The starting design is a 115-residue nanobody modeled against a J domain-containing protein from ray-finned fish (Actinopterygii). All structures and binding effects described here are computed, and none has been tested experimentally.

Target: MVSEPLYKSKTGYYEILDVVPGATQAQIKTAYYKQSFIYHPDRNAGSDAATVRFSEINEAYTVLGNKALRRKYDRGCG

Starting nanobody: QVQLVESGGGLVQAGGSLRLSCAASGFEDPIGYMYWYRQAPGKEREWVAAISDDERDIEYADSVKGRFTISRDNAKNTVYLQMNSLKPEDTAVYYCYVHDLKDYWGQGTQVTVSA

Computed backbone of the complex, before any changes:
Amino acid sequence: MVSEPLYKSKTGYYEILDVVPGATQAQIKTAYYKQSFIYHPDRNAGSDAATVRFSEINEAYTVLGNKALRRKYDRGCG
Amino acid sequence: QVQLVESGGGLVQAGGSLRLSCAASGFEDPIGYMYWYRQAPGKEREWVAAISDDERDIEYADSVKGRFTISRDNAKNTVYLQMNSLKPEDTAVYYCYVHDLKDYWGQGTQVTVSA
């Protein structure tokens, strides 16, 4: 059994929201709303793939949308 | 605490118009996409229209295009649905909806369109 290192997933939040790591909080918020709209289950016939992506988008924003949590996330990568 | 409060529903004859409003409170500014949904008796709730926080991204369900117009006033945190050329099949409870980590729904406002 092989577990993925937790720290590798941390750079994934910027990719999930489709923003650069240097994005401002305002840019992150705008991207979150856009990605949430694109992958909303109701707009994707409830597909499992869209629903999973929607959940990932919400998780990413929970961290990146909070300055203190984002700072911790960024330092954990670097 | 988050609230979404719809108003403006009522009884109207086919061909008539109504304007729905939804006032949002308790969200951090700016509120993201604001949505209208509707649910007719015995049917699943369906998406009707959405408008982005900057008002640049506006989309409608095919069944209402050209007849309904969504707009928002960000100073009042309020979204509107101008419904023109109403048909009996537009009869439904109309719901305001926001997704911001969680799903937030209003209580709904009844629109009844008589032949």
């Amino acid at each position: 059994m092989v577990s993925e290192p937790l720290y590798k997933s941390k750079t994934g939040y910027y990719e999930i929201l489709d923003v650069v790591p240097g994005a401002t909080q305002a840019q992150i918020k705008t991207a979150y709303y856009k990605q949430s709209f694109i992958y909303h289950p109701d707009r994707n016939a409830g597909s499992d793939a869209a629903t999973v992506r929607f959940s990932e988008i919400n998780e990413a924003y929970t961290v990146l949308g909070n300055k203190a949590l984002r700072r911790k996330y960024d330092r954990g990568c670097g | 605490q988050v609230q979404l409060v719809e108003s403006g529903g009522g009884l109207v004859q086919a061909g008539g118009s109504l304007r729905l409003s939804c006032a949002a409170s308790g969200f951090e500014d700016p509120i993201g996409y604001m949505y209208w949904y509707r649910q007719a008796p015995g049917k699943e709730r369906e998406w009707v229209a959405a408008i982005s926080d900057d008002e640049r991204d506006i989309e409608y369900a095919d069944s209402v295009k050209g007849r309904f117009t969504i707009s928002r006033d960000n100073a009042k945190n309020t979204v509107y649905l101008q419904m023109n050329s109403l048909k009996p099949e537009d009869t439904a409870v109309y719901y305001c909806y926001v997704h911001d980590l969680k799903d937030y729904w209003g209580q709904g406002t009844q629109v009844t369109v008589s032949a």

Residues are numbered sequentially along each chain, not by an antibody scheme. The nanobody sits on a mostly helical surface. Its CDR1 loop lies against target Lys29, Tyr33, Lys34 and Phe37, while CDR2 also covers Phe37 and forms salt bridges with Lys34 and Arg43. CDR3 reaches target Tyr32, His40, Phe54, Asn58 and Tyr61, and the binder's framework Tyr37 hydrogen-bonds to target Asp42.

Every mutation is in the binder. Each mutant is built from and compared with the current lead, initially the starting design.

## Mutant 1

Consider p.Gly32Asn, where the CDR1 glycine only grazes target Tyr33. Does it raise, lower or preserve binding?

Prediction: It lowers binding sharply, and no reliable pose emerges. Asparagine may be too large for this spot, or may strain a loop shape that glycine adopts easily.

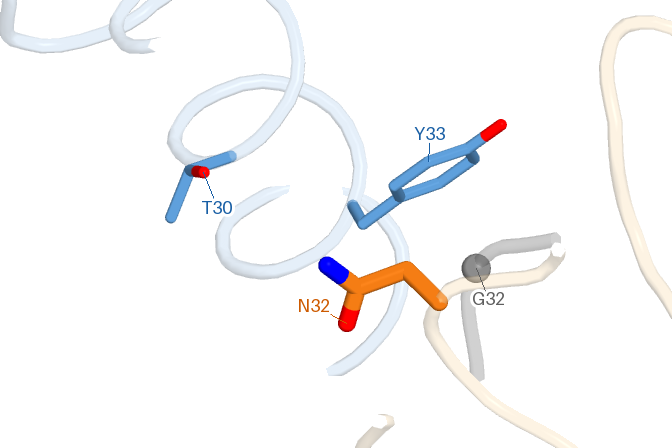
Position 32 with p.Gly32Asn near target Thr30 and Tyr33, with the old residue gray, the new one orange and target residues blue. The close-ups each come from a single predicted structure, whose polar contacts are dashed; some don't hold up in repeat predictions, and the text doesn't count them.

## Mutant 2

Binder Pro30 in CDR1 rests on target Lys29 and makes backbone hydrogen bonds to Lys29 and Tyr33. Would p.Pro30Asp disrupt binding?

Prediction: Yes, binding weakens. Aspartate only brushes those residues, and binder Asp29 also loses its backbone bond to Lys29. Proline's rigid ring probably positions the loop, which a negative charge near the lysine cannot do.

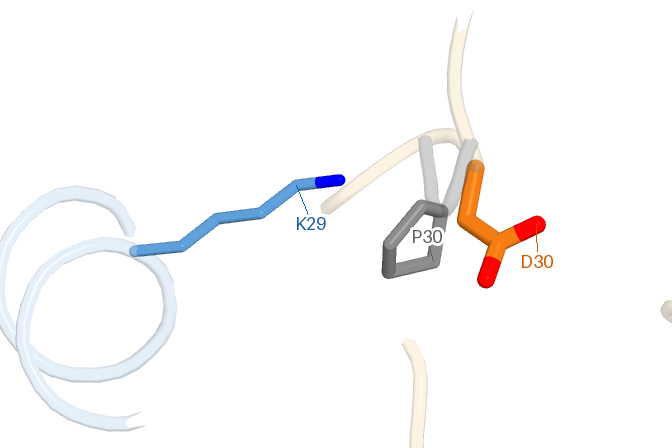
The p.Pro30Asp mutation beside target Lys29.

## Mutant 3

Binder Tyr97 in CDR3 lies against target His40 and hydrogen-bonds to it. Is p.Tyr97Arg worth synthesizing for tighter binding?

Prediction: No, it probably binds far worse, and the complex cannot be modeled with confidence. A flexible, charged arginine seems a poor substitute for a flat ring that holds its hydroxyl in place.

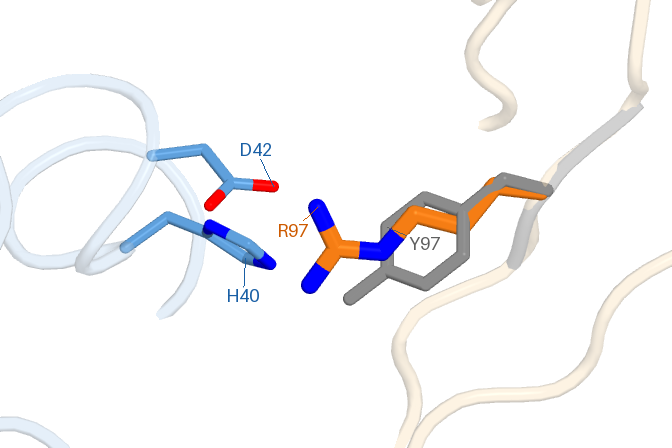
The p.Tyr97Arg mutant overlaid on the lead's pose, with target His40 and Asp42.

## Mutant 4

Binder Leu101 in CDR3 nestles against target Asn58 and Tyr61, and its backbone hydrogen-bonds to Tyr32. What impact does p.Leu101His have?

Prediction: Binding strength falls steeply, with no dependable pose. The site likely suits leucine's nonpolar shape better than a polar ring.

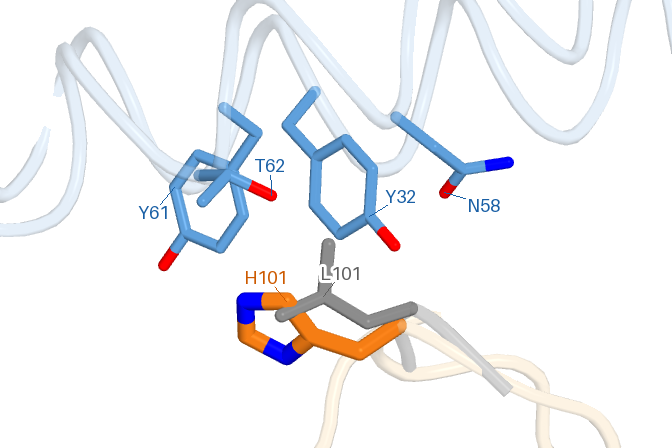
The p.Leu101His mutation among target Tyr32, Asn58, Tyr61 and Thr62.

## Mutant 5

Consider p.Ala50Leu, where the CDR2 alanine touches target Phe37. Does binding rise, fall or hold?

Prediction: It falls heavily, and the binder's placement becomes uncertain. Alanine's methyl group already reaches the ring, so leucine probably overfills the space.

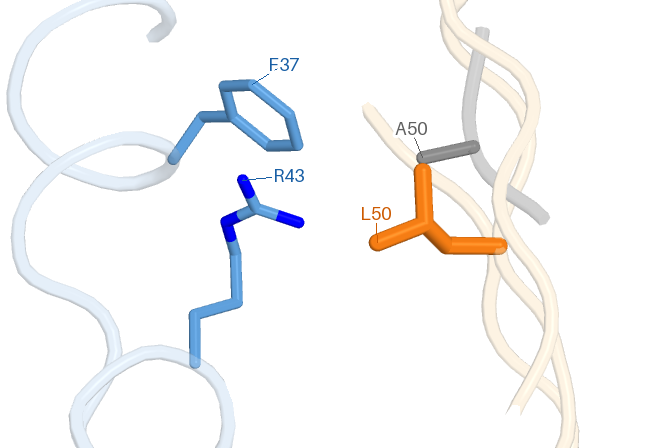
The p.Ala50Leu mutation near target Phe37 and Arg43.

## Mutant 6

Binder Tyr35 in CDR1 also leans on target Phe37. Would p.Tyr35Ser disrupt binding?

Prediction: No, it enhances binding, and this mutant becomes the current lead. Serine makes no consistent target contact, so contacts alone do not explain the gain. Removing a bulky ring may relieve crowding around Phe37.

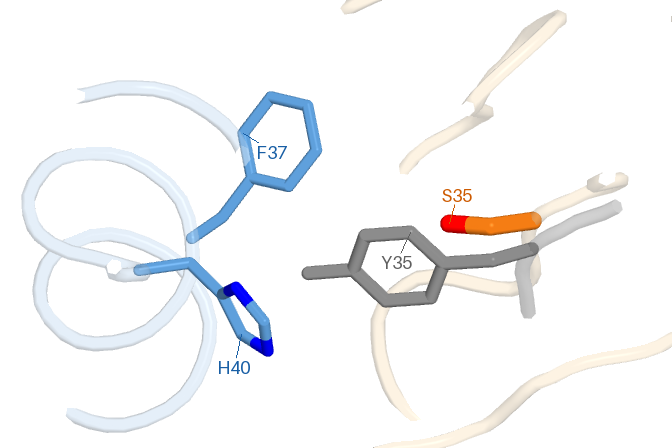
The p.Tyr35Ser mutation near target Phe37 and His40.

## Mutant 7

Binder Asp53 in CDR2 lightly touches target Thr30 and Tyr33. Is p.Asp53Tyr worth making?

Prediction: No, it probably binds much worse. The tyrosine finds no lasting target contact, although binder Asp100 now meets target Tyr33. The ring may be unable to settle with its neighbors as they stand, but the contacts leave the size of the loss unexplained.

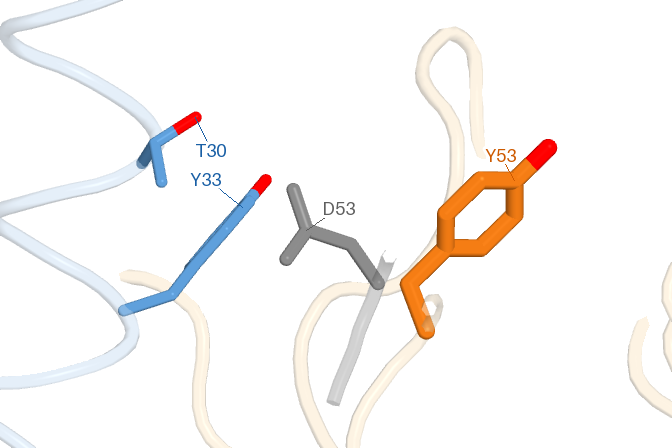
The p.Asp53Tyr mutation near target Thr30 and Tyr33.

## Mutant 8

Binder Asp100 in CDR3 skims target Tyr32, Tyr33 and Tyr61. How does p.Asp100Val affect binding strength?

Prediction: It is essentially unaffected, and the lead keeps aspartate. Valine still only skims Tyr32 and Tyr33, suggesting that neither side chain contributes much in this design.

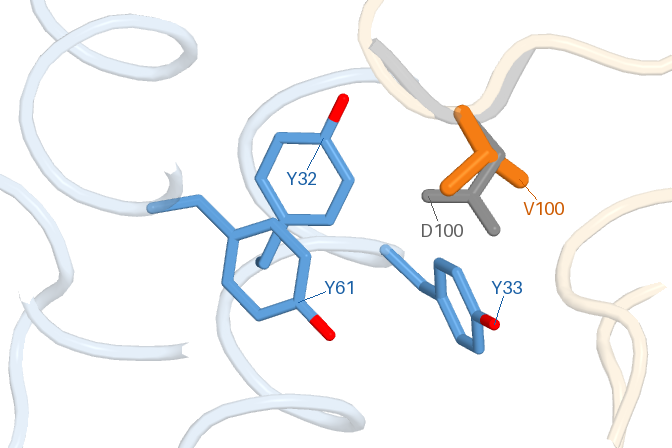
The p.Asp100Val mutation with target Tyr32, Tyr33 and Tyr61.

## Mutant 9

Consider p.Tyr33Asn, where the binder's CDR1 tyrosine lies across target Tyr33, Lys34 and Phe37. Does it raise, lower or preserve binding?

Prediction: It raises binding and joins Ser35 in the current lead. Asparagine hydrogen-bonds to target Ser36 and the backbone of target Tyr33 while still touching Phe37. Binder Trp47 and Ala50 now reach target Arg43, and binder Ser52 reaches Phe37. The compact amide apparently supplies polar anchoring and lets the surfaces draw closer.

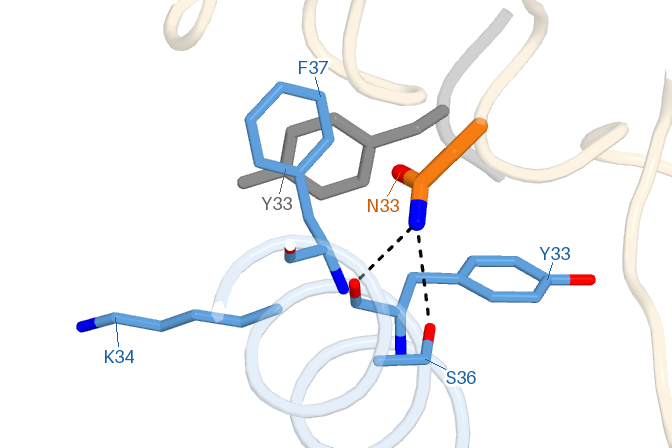
The p.Tyr33Asn mutation with target Tyr33, Lys34, Ser36 and Phe37.

## Mutant 10

In the current lead, binder Gly32 grazes target Tyr33 and binder Asp53 rests against it. Would p.Gly32Ser/p.Asp53Tyr disrupt binding?

Prediction: No, binding improves, and both mutations are carried forward. Binder Ser32 and Asp100 now press on target Tyr33, while the new tyrosine covers both that ring and Thr30. This comparison cannot divide the credit. Since Tyr53 fared badly in mutant 7, the intervening changes at binder positions 32 and 33 may be what lets it fit.

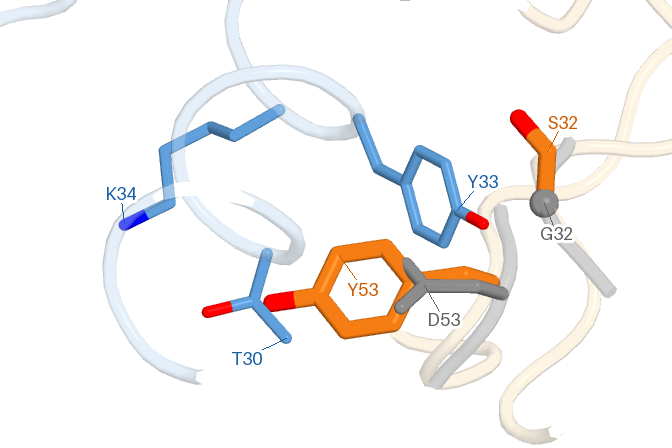
The p.Gly32Ser/p.Asp53Tyr pair with target Thr30, Tyr33 and Lys34.

## Mutant 11

Binder Tyr53 now spans target Thr30 and Tyr33. Is the reversion p.Tyr53Asp worth synthesizing?

Prediction: No, it probably binds worse. Aspartate keeps the Tyr33 contact but loses Thr30. This isolates a benefit of tyrosine alongside binder Ser32 and Asn33, likely from its broader packing surface.

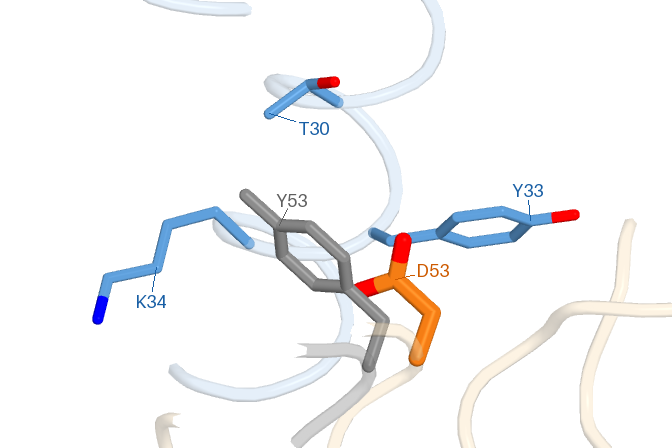
The p.Tyr53Asp mutation near target Thr30, Tyr33 and Lys34.

## Mutant 12

Binder Ser35 just brushes target Arg43, and binder Tyr53 covers target Thr30 and Tyr33. What is the impact of p.Ser35Gly/p.Tyr53Leu?

Prediction: Binding strength drops greatly, and no trustworthy pose remains. Glycine could loosen the backbone and leucine lacks tyrosine's flat face, but either mutation or both could be responsible.

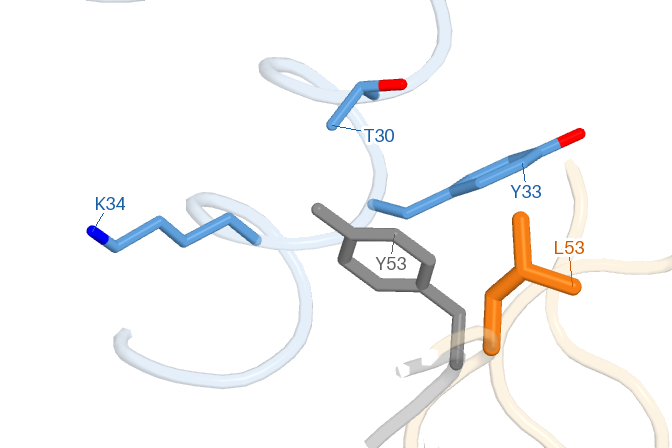
The p.Tyr53Leu mutation of this pair, with target Thr30, Tyr33 and Lys34.

## Mutant 13

Consider p.Glu59Asp, where the CDR2 glutamate touches target Phe37 and Arg43 and forms a salt bridge with the latter. Does binding rise, fall or hold?

Prediction: It holds, and the lead keeps glutamate. The shorter aspartate loses the salt bridge and the packing, hardly reaching Arg43. Those contacts apparently add little, perhaps because water competes for the charges.

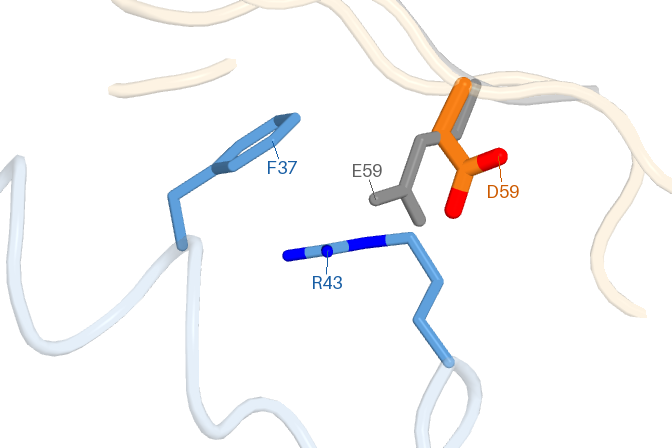
The p.Glu59Asp mutation with target Phe37 and Arg43.

## Mutant 14

Binder Leu101 still sits against target Asn58 and Tyr61, with its backbone bonded to Tyr32. Would p.Leu101Lys disrupt binding?

Prediction: Yes, severely, leaving no credible pose. Partly burying a charge is costly, and together with the histidine result this suggests a site suited to leucine's shape and nonpolar character.

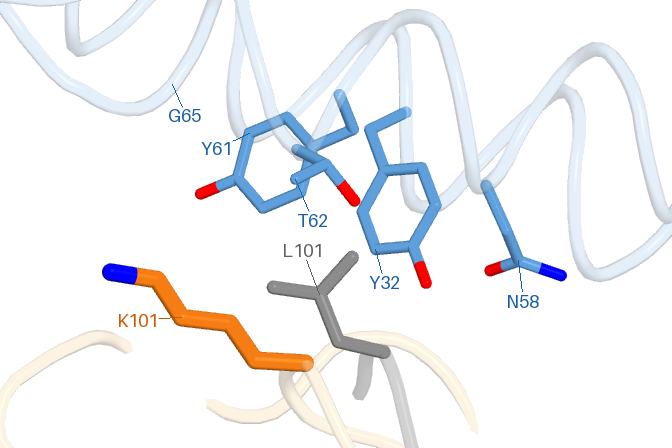
The p.Leu101Lys mutant overlaid on the lead's pose, with target Tyr32, Asn58, Tyr61, Thr62 and Gly65.

## Mutant 15

Binder Asp57 in CDR2, initially paired with target Lys34, lies against Phe37 in the current lead. Is p.Asp57Glu worth making?

Prediction: Probably not; binding looks unchanged, so aspartate stays. Glutamate keeps the same charge and the Phe37 contact, and its extra length seems to find nothing useful.

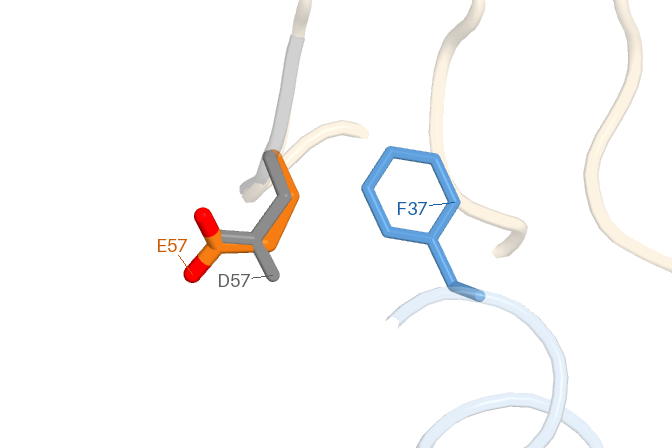
The p.Asp57Glu mutation beside target Phe37.

## Mutant 16

Binder Ser52 in CDR2 touches target Phe37, while binder Asp100 now both packs against and hydrogen-bonds to target Tyr33. How does p.Ser52Leu/p.Asp100Leu affect binding strength?

Prediction: It decreases substantially. Leu52 still meets Phe37, and Leu100 touches target Tyr32 and Tyr33 without the hydrogen bond. Binder Glu28 and Asp29 lose their backbone bonds to target Lys29, and binder Pro30 loses its packing there. New contacts, including a salt bridge from Asp29 to Lys29, do not compensate. The added bulk may shift CDR1, though neither leucine can be singled out.

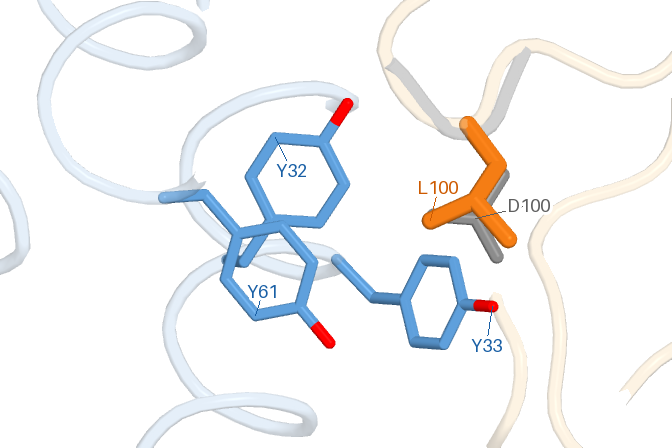
The p.Asp100Leu mutation of this pair, with target Tyr32, Tyr33 and Tyr61.

## Mutant 17

Consider p.Tyr53Met/p.Leu101Ile, where the tyrosine covers target Thr30 and Tyr33 and the leucine engages target Tyr32, Asn58 and Tyr61. Does it raise, lower or preserve binding?

Prediction: It lowers binding considerably. Methionine keeps tyrosine's partners, and isoleucine keeps Tyr32 and Tyr61 but loses Asn58, which binder His99 now packs against. Binder Pro30 loses its backbone bond to target Tyr33. These modest shifts do not fully explain the drop; shape may matter at either mutated position.

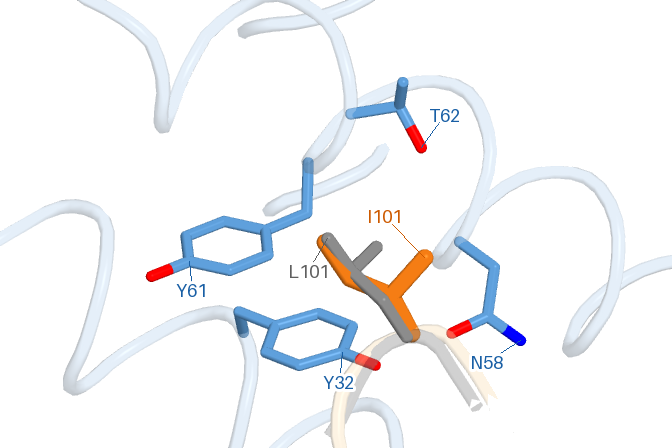
The p.Leu101Ile mutation of this pair, with target Tyr32, Asn58, Tyr61 and Thr62.

## Mutant 18

Binder Asn33 hydrogen-bonds to target Ser36 and the Tyr33 backbone, and touches Phe37. Would p.Asn33Ile disrupt binding?

Prediction: Yes, drastically, and no convincing pose is found. Isoleucine's side chain cannot form those hydrogen bonds, and its branched shape may crowd the target helix.

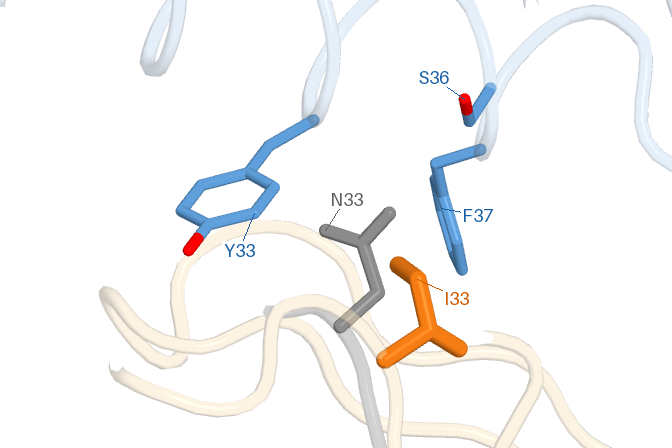
The p.Asn33Ile mutation with target Tyr33, Ser36 and Phe37.

## The final design

The best design overall is mutant 10, which differs from the start by p.Gly32Ser/p.Tyr33Asn/p.Tyr35Ser/p.Asp53Tyr. It is predicted to bind far better than the starting nanobody, through a confidently modeled interface.

Final nanobody: QVQLVESGGGLVQAGGSLRLSCAASGFEDPISNMSWYRQAPGKEREWVAAISYDERDIEYADSVKGRFTISRDNAKNTVYLQMNSLKPEDTAVYYCYVHDLKDYWGQGTQVTVSA

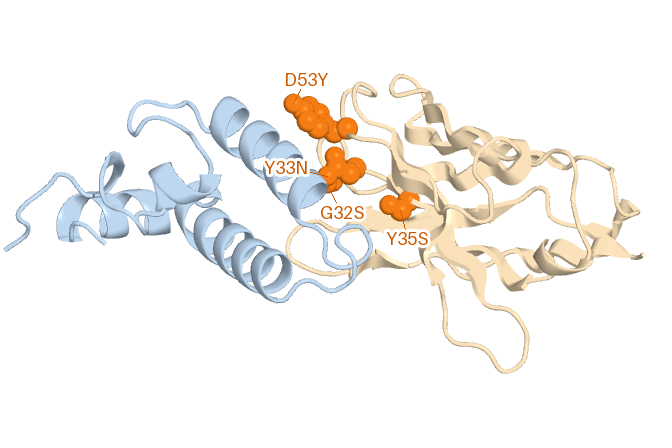
The whole final complex, with the target pale blue, the binder pale orange and side chains that differ from the start as orange spheres.

## What this target wants

The predictions favor small side chains around target Tyr33, Ser36 and Phe37. Binder Asn33 supplies hydrogen bonds, Ala50 fits closely against Phe37, and serine at 35 does better than tyrosine. With Ser32 and Asn33 present, tyrosine is favored at binder position 53 to cover target Thr30 and Tyr33; with glycine and tyrosine at 32 and 33, it is strongly disfavored.

The models also favor keeping binder Pro30 to support the backbone bonds at target Lys29, aromatic Tyr97 against target His40, and nonpolar Leu101 against target Asn58 and Tyr61. Binder Tyr37 and His99 make hydrogen bonds in the final model but were never varied. Positions 57 and 59 tolerate either acidic residue.

The changes to avoid, according to these predictions, are asparagine at binder position 32, isoleucine at 33, leucine at 50, a charge at 30 or 97, and a polar or charged residue at 101. Paired changes that add leucines at 52 and 100, or replace Tyr53 along with Ser35 or Leu101, are also disfavored.